Nanobody edits against a Schistosoma TIP20 domain protein

The target was the TATA-binding protein interacting (TIP20) domain-containing protein from Schistosoma, possibly a single domain of it: MFEKCSFHTHEASVPTLLLKALLIQLSYDPNYLRRMICLASLHQLGEAQSCRSELLQKHLLPTIVQLGQDPVPNVRFKVGQILGKIGHLLDASTLQTFVKPTLEKLGSDTDPDVVYYAKESSELLHLSGR

The starting nanobody, numbered sequentially along its chain, was: EVQLVESGGGLVQAGGSLRLFCAASGFTSDDYYSAWLRQAPGKRREWVALIDEDGDTLYADSVKDRFTISRDNAKNTVSLQMNSLKPEDTAIYFCARKVPYLPVLWGQGTQVTVSS

Backbone model:
Amino acid sequence: MFEKCSFHTHEASVPTLLLKALLIQLSYDPNYLRRMICLASLHQLGEAQSCRSELLQKHLLPTIVQLGQDPVPNVRFKVGQILGKIGHLLDASTLQTFVKPTLEKLGSDTDPDVVYYAKESSELLHLSGR
Amino acid sequence: EVQLVESGGGLVQAGGSLRLFCAASGFTSDDYYSAWLRQAPGKRREWVALIDEDGDTLYADSVKDRFTISRDNAKNTVSLQMNSLKPEDTAIYFCARKVPYLPVLWGQGTQVTVSS
Repeated sequence: MFEKCSFHTHEASVPTLLLKALLIQLSYDPNYLRRMICLASLHQLGEAQSCRSELLQKHLLPTIVQLGQDPVPNVRFKVGQILGKIGHLLDASTLQTFVKPTLEKLGSDTDPDVVYYAKESSELLHLSGR
Repeated sequence: EVQLVESGGGLVQAGGSLRLFCAASGFTSDDYYSAWLRQAPGKRREWVALIDEDGDTLYADSVKDRFTISRDNAKNTVSLQMNSLKPEDTAIYFCARKVPYLPVLWGQGTQVTVSS
């Protein structure tokens, strides 16, 4: 089920700087559609990272996890989906410390789509507790 | 608790300069990136300058070559030198800091007014 780690390099520092600026600007935006754009960008960039990428685990994932507490269920269930899709790139410590608690909280959400995708991702990543 | 406090804002004539400071308390790690954003009347809050963990910088086109962001890790401060100020630079300026695993930390903002 886990894919081979993808590899990227070169002039990432300028796009990385712009991404950092946009993450600050977009992740707090009062318009949830802009927060959804932020999530989509994080997902796309996260999937492009190498296994255990410092960028992914240290900088992208924390914003993804933060948006799992969003007041809008569309944002929250997208976080649940994204965590399942990128989790294979994360080290075991990151999965246990940040991803598992986030998916557990989402699995107790009031919105049924949030619960569904959180449980799906927990199973995919082998993080389910009984 | 980590708090960000901006200072250095005020009224200045066009062509003048100001230096903004953003001090953090309760924070001891250099592992963060920080930005200055501004919000002009009736407009969206938008980033103008960023400095990352390695000291690399990025500027919005509208302020490039006039503004300089810098960080002093020993004093736990980030500053914004603003030169050749224009009336269009009038805004509330906010500093923000992103630390791994934490929400974005925001200051309360400092007013900069550039008179013609």

All structures and binding effects described here were computed, and none was measured.

Mutant 1. The binder received Tyr33→Ile in CDR1, Leu50→Tyr in CDR2 and Tyr101→Asn in CDR3. Tyr33 had rested on target Lys20 and Ile24, Leu50 on Leu17, Lys20 and Ala21, and Tyr101 on Phe98. The mutant was predicted to bind much more weakly than the starting design, which remained the parent. No reliable pose emerged, perhaps because three packing residues changed at once.

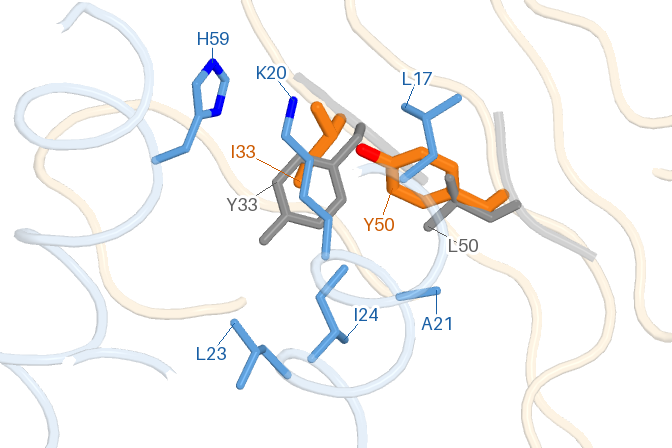
Leu50→Tyr and Tyr33→Ile are shown near target Leu17, Lys20, Ala21 and Ile24, with old side chains gray, new ones orange and target residues blue. In every panel, a dashed line is a polar contact in that particular model; only those that persist from model to model count as bonds in the text.

Mutant 2. Binder edits Tyr33→Phe, Val99→Leu and Tyr101→Leu changed the same two tyrosines and a CDR3 valine with no steady target contact. This combination was expected to be a much stronger binder and became the parent. Phe33 added target His59 to its contacts, Leu99 only grazed Lys58 and His59, and Leu101 packed against Lys58, forming a backbone-to-backbone hydrogen bond with it. Binder Lys98 gained hydrogen bonds to His59 and the Lys58 backbone, while binder Asp31 lost its salt bridge to Lys58. Closer seating of CDR3 probably helped, though no edit was isolated.

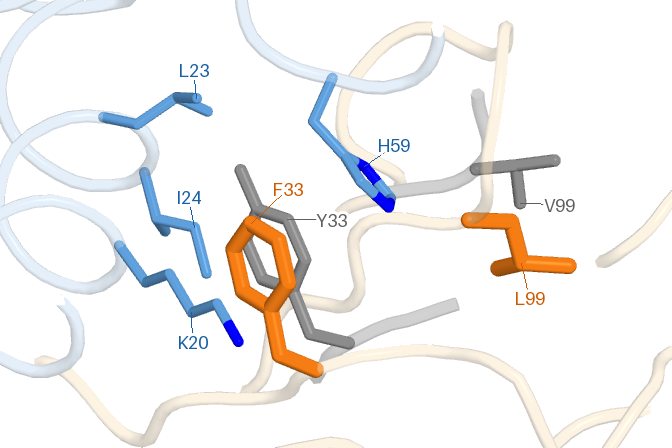
Tyr33→Phe and Val99→Leu appear with target Lys20, Leu23, Ile24 and His59.

Mutant 3. Phe33→Trp enlarged the binder ring that lay against target Lys20, Ile24 and His59. Predicted binding was far weaker, and Phe33 stayed. The tryptophan lost His59, and binder Leu37, Trp47 and Leu50 lost packing on target Gln25, Leu18 and Leu17, respectively, although binder Arg45 gained a backbone hydrogen bond to Gln25. The larger ring probably disturbed the fit along the target helix.

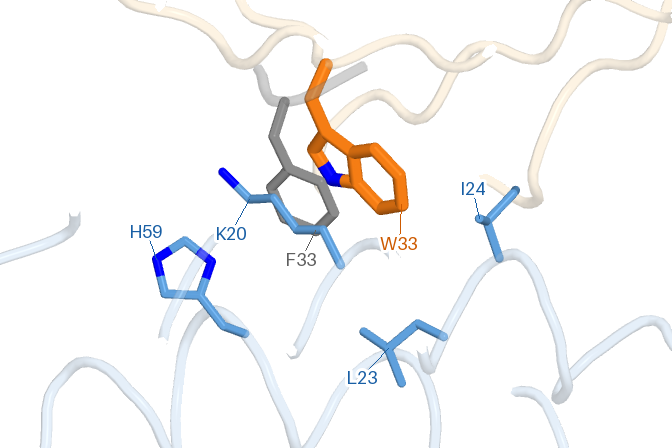
Phe33→Trp is shown beside target Lys20, Leu23, Ile24 and His59.

Mutant 4. Leu50→Val, Leu58→Phe and Pro100→Trp altered CDR2 and CDR3. Binder Leu50 had covered target Leu17, Lys20 and Ala21, Leu58 had covered Leu17 and Leu18, and Pro100 had met Lys58 and His59. A much weaker binder was expected, so the parent was retained. With no dependable pose, poor fit of the reshaped hydrophobic surface was only a possible explanation.

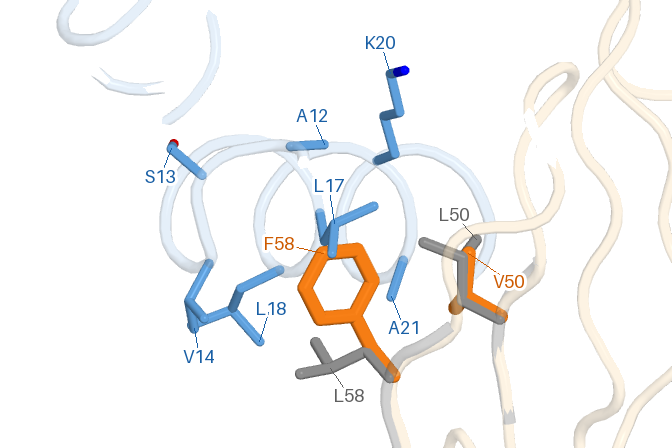
Leu58→Phe and Leu50→Val are overlaid on the parent's pose near target Leu17, Leu18, Lys20 and Ala21.

Mutant 5. The edits were Ala35→Val in CDR1, Thr57→Gly in CDR2 and Leu101→Met. Binder Ala35 and Thr57 had only brushed target Ile24 and Leu17, respectively, while Leu101 had held Lys58. The mutant was predicted to bind more weakly and was dropped. Val35 packed on Ile24, Gly57 remained marginal, and Met101 left Lys58 for target Leu61, Pro62 and Phe98. The contacts of binder Phe33 with His59, Asp52 with Lys20 and Asp56 with Leu17 disappeared. The new packing apparently did not repay these losses.

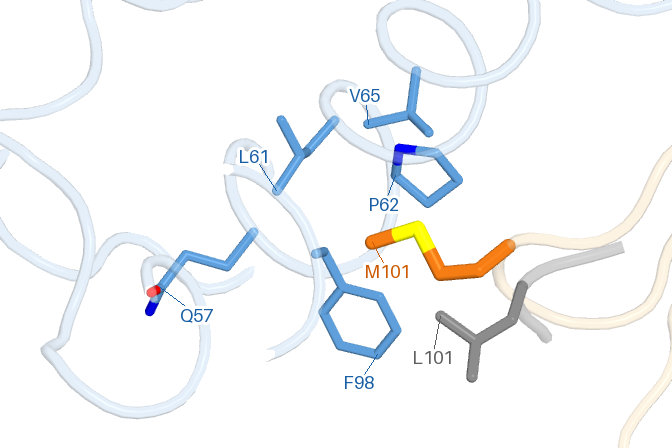
Leu101→Met is shown with target Leu61, Pro62 and Phe98, the parent overlaid on the mutant's pose.

Mutant 6. Ser34→Ala removed a hydroxyl from a binder CDR1 residue that scarcely reached target Ile24. The mutant was predicted to bind more tightly and was carried forward as the parent. Ala34 made just as little contact, so the interface did not explain the gain. Alanine may have suited the nanobody's interior, steadying the neighbouring Phe33.

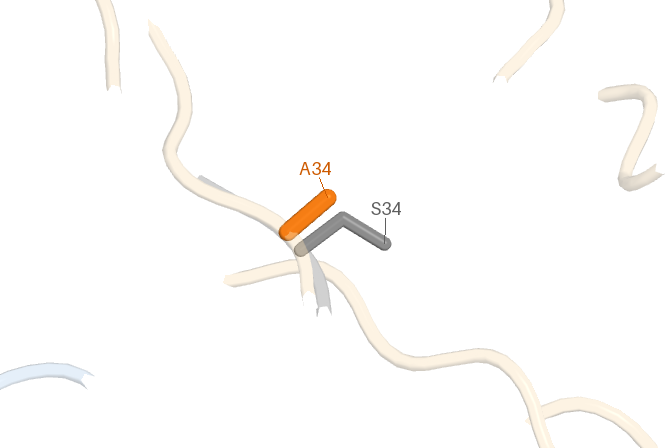
Ser34→Ala is shown with no target residue near enough to draw.

Mutant 7. Thr57→Leu was combined with Pro103→Thr and Val104→Ser in CDR3. Binder Thr57 had skimmed target Leu17, Pro103 had skimmed Tyr28 and Gln66, and Val104 had packed on Ile24 and Tyr28. The result was expected to be a far weaker binder and was set aside. Leu57 added no firm contact, Thr103 packed on Gln66, and Ser104 kept only Tyr28. Uncovering Ile24 and losing the proline's rigidity may both have been costly.

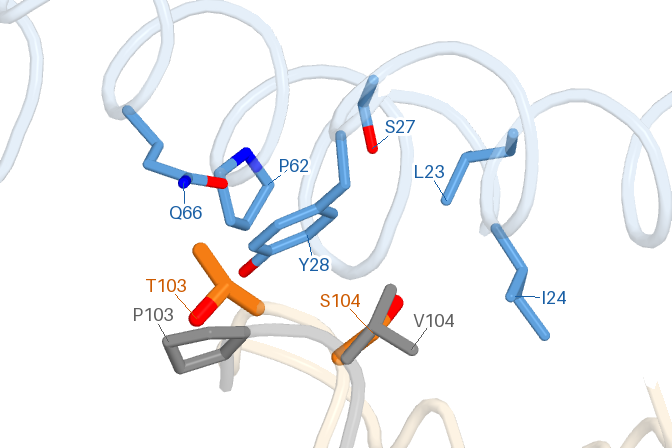
Val104→Ser and Pro103→Thr appear with target Ile24, Tyr28 and Gln66.

Mutant 8. This mutant carried Leu50→Trp, Thr57→Pro and Leu101→Ile. Binder Leu50 had sat on target Leu17, Lys20 and Ala21, Thr57 near Leu17, and Leu101 on Lys58 and Phe98. It was predicted to bind much more weakly, leaving the parent unchanged. The nanobody docked differently, with Trp50 on target Leu61, Pro62, Val65 and Phe98, and with Pro57 and Ile101 hardly engaged. Tryptophan may have fitted the original site poorly, or proline may have distorted CDR2.

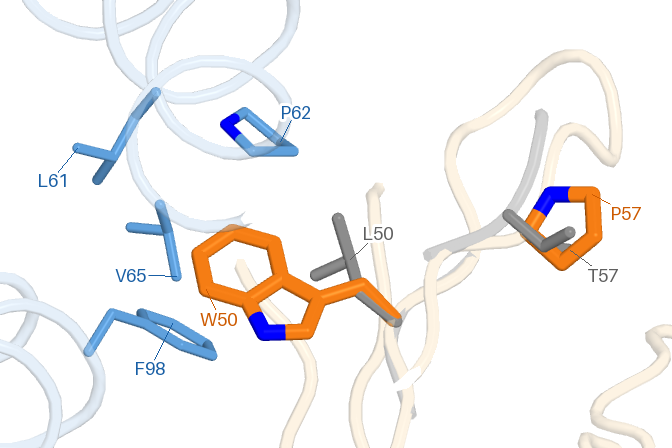
Leu50→Trp and Thr57→Pro are shown with target Leu61, Pro62, Val65 and Phe98, the parent overlaid on the mutant's pose.

Mutant 9. The binder took Phe33→Tyr, Lys98→Arg and Leu101→Arg. In the parent, Phe33 touched target Lys20, Leu23, Ile24 and His59. Lys98 packed on Leu23 and His59 and hydrogen-bonded to His59 and the Lys58 backbone, while Leu101 met Lys58 and Phe98. Much weaker binding was predicted, and the edits were discarded. Tyr33 kept only Lys20 and Ile24, Arg98 bonded to target Thr63 instead, and Arg101 kept only Phe98. Losing these holds on Lys58 and His59 probably outweighed new packing of binder Asp52 on Lys20.

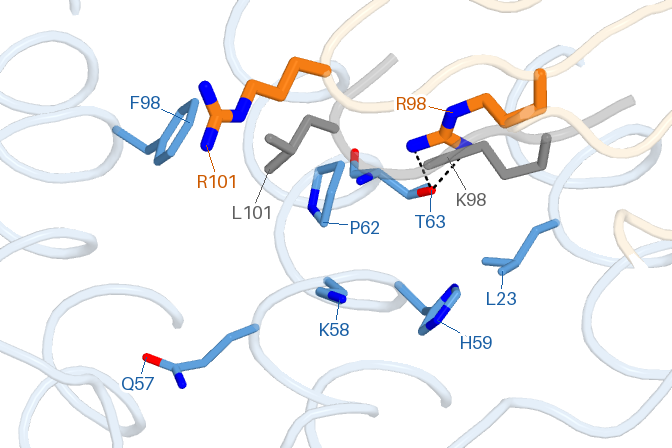
Lys98→Arg and Leu101→Arg appear with target Lys58, His59, Thr63 and Phe98.

Mutant 10. Phe33→Leu replaced the binder ring spanning target Lys20 to His59, while Asp52→Val and Asp56→Ser replaced two CDR2 acids. Both aspartates had touched target Leu17, and Asp52 had also formed a salt bridge with Lys20. The mutant was expected to be a much weaker binder and was not kept. Its placement was uncertain, plausibly because the ring and the charge pair were removed together.

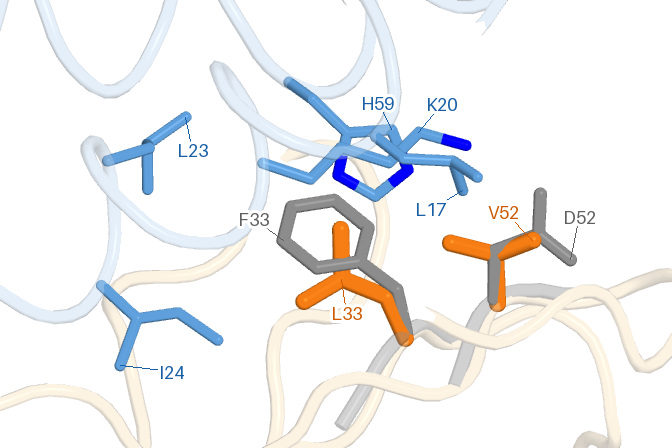
Phe33→Leu and Asp52→Val are overlaid on the parent's pose near target Leu17, Lys20, Ile24 and His59.

Mutant 11. Phe33→Ile, Leu50→Met and Leu99→Phe exchanged three hydrophobic binder residues. The first two had flanked target Lys20, whereas Leu99 had only grazed Lys58 and His59. The prediction was for far weaker binding, and the parent stood. No trustworthy pose was found, which suggested that side-chain shape mattered as well as hydrophobicity.

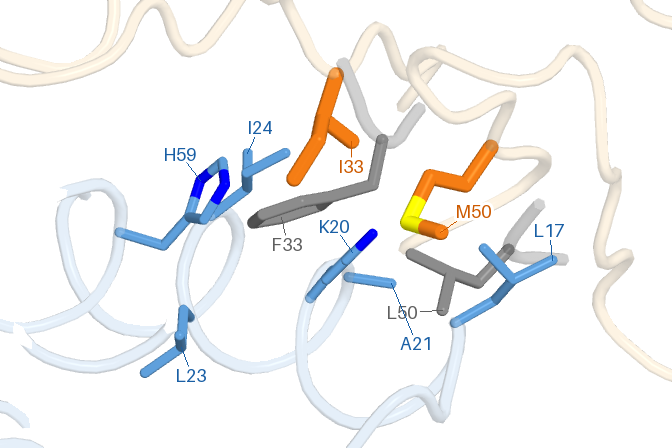
Leu50→Met and Phe33→Ile are shown near target Leu17, Lys20, Ala21 and Ile24.

Mutant 12. Glu53→Lys reversed the charge of a binder CDR2 residue that had formed a salt bridge with target Lys20. This single edit was predicted to weaken binding greatly, so Glu53 was retained. Lys53 found no steady partner. Binder Asp52 also lost its bridge to Lys20, Asp56 left Leu17, and Trp47 left Leu18. Repulsion from Lys20 probably loosened the surrounding contacts.

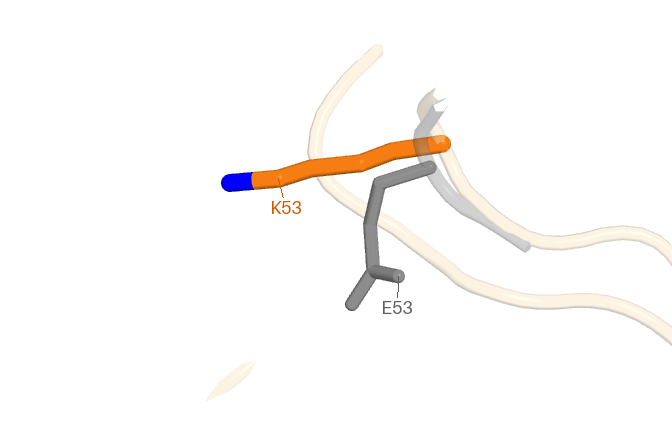
Glu53→Lys is shown with the parent overlaid on the mutant's pose and no target residue in drawing range.

Mutant 13. Phe33→Asn put a small polar side chain where the binder's ring had contacted target Lys20, Leu23, Ile24 and His59. The mutant was expected to be a far weaker binder than the parent, which was kept. The model gave no convincing pose. Asparagine presumably could not fill this largely nonpolar site.

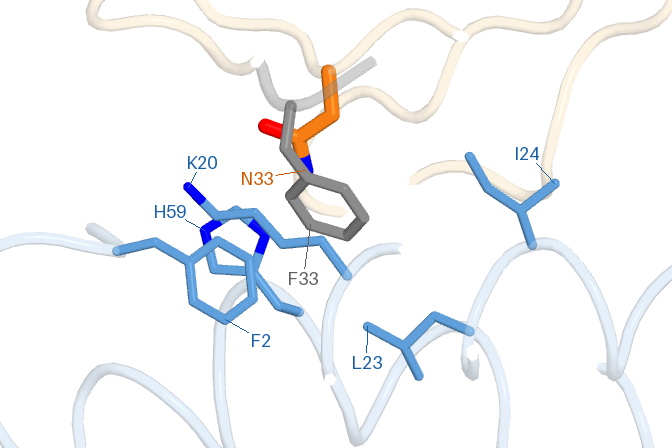
Phe33→Asn appears with target Lys20, Leu23, Ile24 and His59.

Mutant 14. Leu58→Tyr came with the CDR3 edits Ala96→Trp and Pro103→Gln. Binder Leu58 had packed on target Leu17 and Leu18, Ala96 had lightly touched Ile24, and Pro103 had brushed Tyr28 and Gln66. Together they were predicted to bind much more weakly, and none was adopted. Without a reliable pose the cause was unclear, though tryptophan may have crowded the alanine's small space.

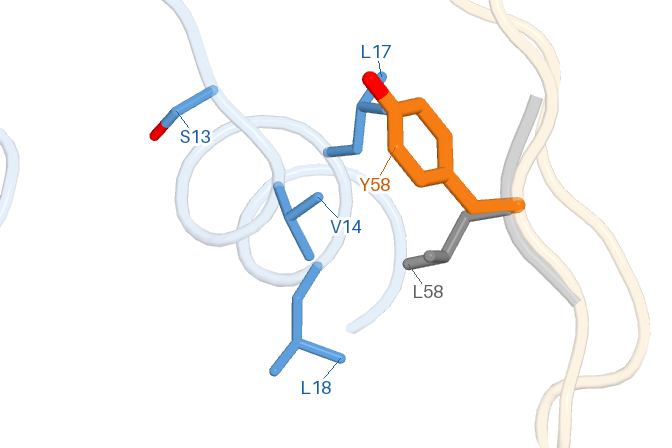
Leu58→Tyr is overlaid on the parent's pose near target Val14, Leu17 and Leu18.

Mutant 15. The edits were Leu50→Phe, Leu99→Ala and Leu101→Glu. These binder leucines had, in order, covered target Leu17, Lys20 and Ala21, skimmed Lys58 and His59, and met Lys58 and Phe98. Predicted binding fell sharply, so the parent remained. Phe50 added Ile24, Ala99 stayed peripheral, and Glu101 kept Lys58 but lost Phe98. In the binder framework, Arg45 gained target Tyr28, but Leu37 lost Ile24, and Trp47 lost Leu18 and its backbone hydrogen bond to Gln25. The added ring may have displaced its neighbours.

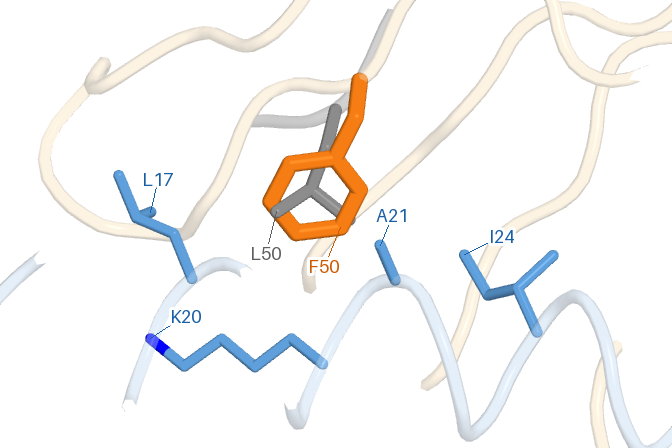
Leu50→Phe is shown against target Leu17, Lys20, Ala21 and Ile24.

Mutant 16. Leu50→Tyr and Leu58→Ser replaced the binder leucines that had shared target Leu17, and Leu101→Glu replaced the one on Lys58 and Phe98. A much weaker binder was expected, and the mutant was dropped. The pose changed, with Tyr50 on target Pro62, Ser58 hydrogen-bonded to Gln66, and Glu101 only grazing Glu54. The more polar CDR2 probably no longer suited Leu17 and Leu18.

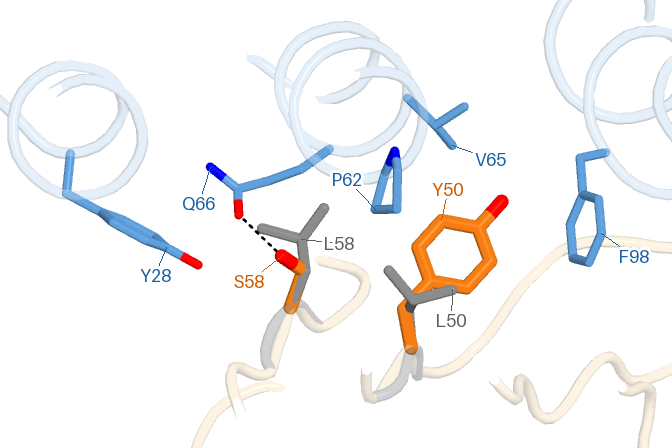
Leu50→Tyr and Leu58→Ser are shown with target Pro62 and Gln66, the parent overlaid on the mutant's pose.

The best design overall was mutant 6, carrying Tyr33→Phe, Ser34→Ala, Val99→Leu and Tyr101→Leu. It was predicted to bind far more tightly than the starting nanobody, with a confidently modelled interface. Its sequence was: EVQLVESGGGLVQAGGSLRLFCAASGFTSDDYFAAWLRQAPGKRREWVALIDEDGDTLYADSVKDRFTISRDNAKNTVSLQMNSLKPEDTAIYFCARKLPLLPVLWGQGTQVTVSS

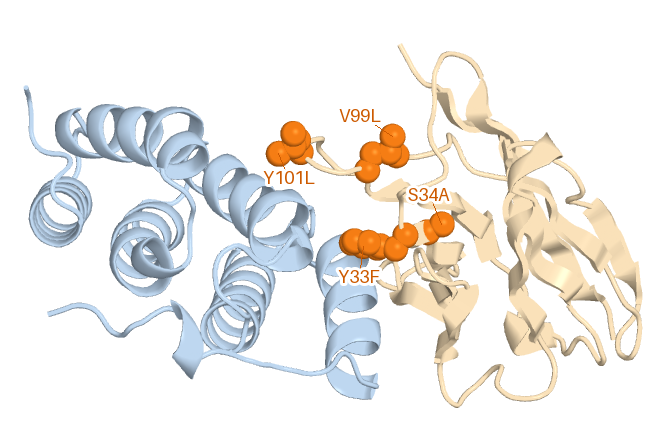
The final complex shows the target in pale blue, the binder in pale orange and the side chains changed from the start as orange spheres.

The predictions favored close nonpolar coverage of the target helix from Leu17 to Gln25. Binder Leu50, Leu58 and Trp47 covered Leu17, Leu18 and Ala21, while Leu37, Val104 and Trp106 covered Ile24, with the last two also reaching Tyr28. Phenylalanine was preferred at binder position 33, linking this helix to target His59, and alanine at 34. Target Lys20 called for acids, supplied by binder Asp52 and Glu53. Target Lys58 and His59 suited the hydrogen bonds and packing of binder Lys98, Pro100 and Leu101.

The clearest things to avoid, each tested alone, were tryptophan or asparagine at binder position 33 and lysine at 53. Every mutant that replaced binder Leu50, Leu58 or Leu101 was also predicted to bind more weakly, but those edits always came with others, so the case for each leucine was less certain.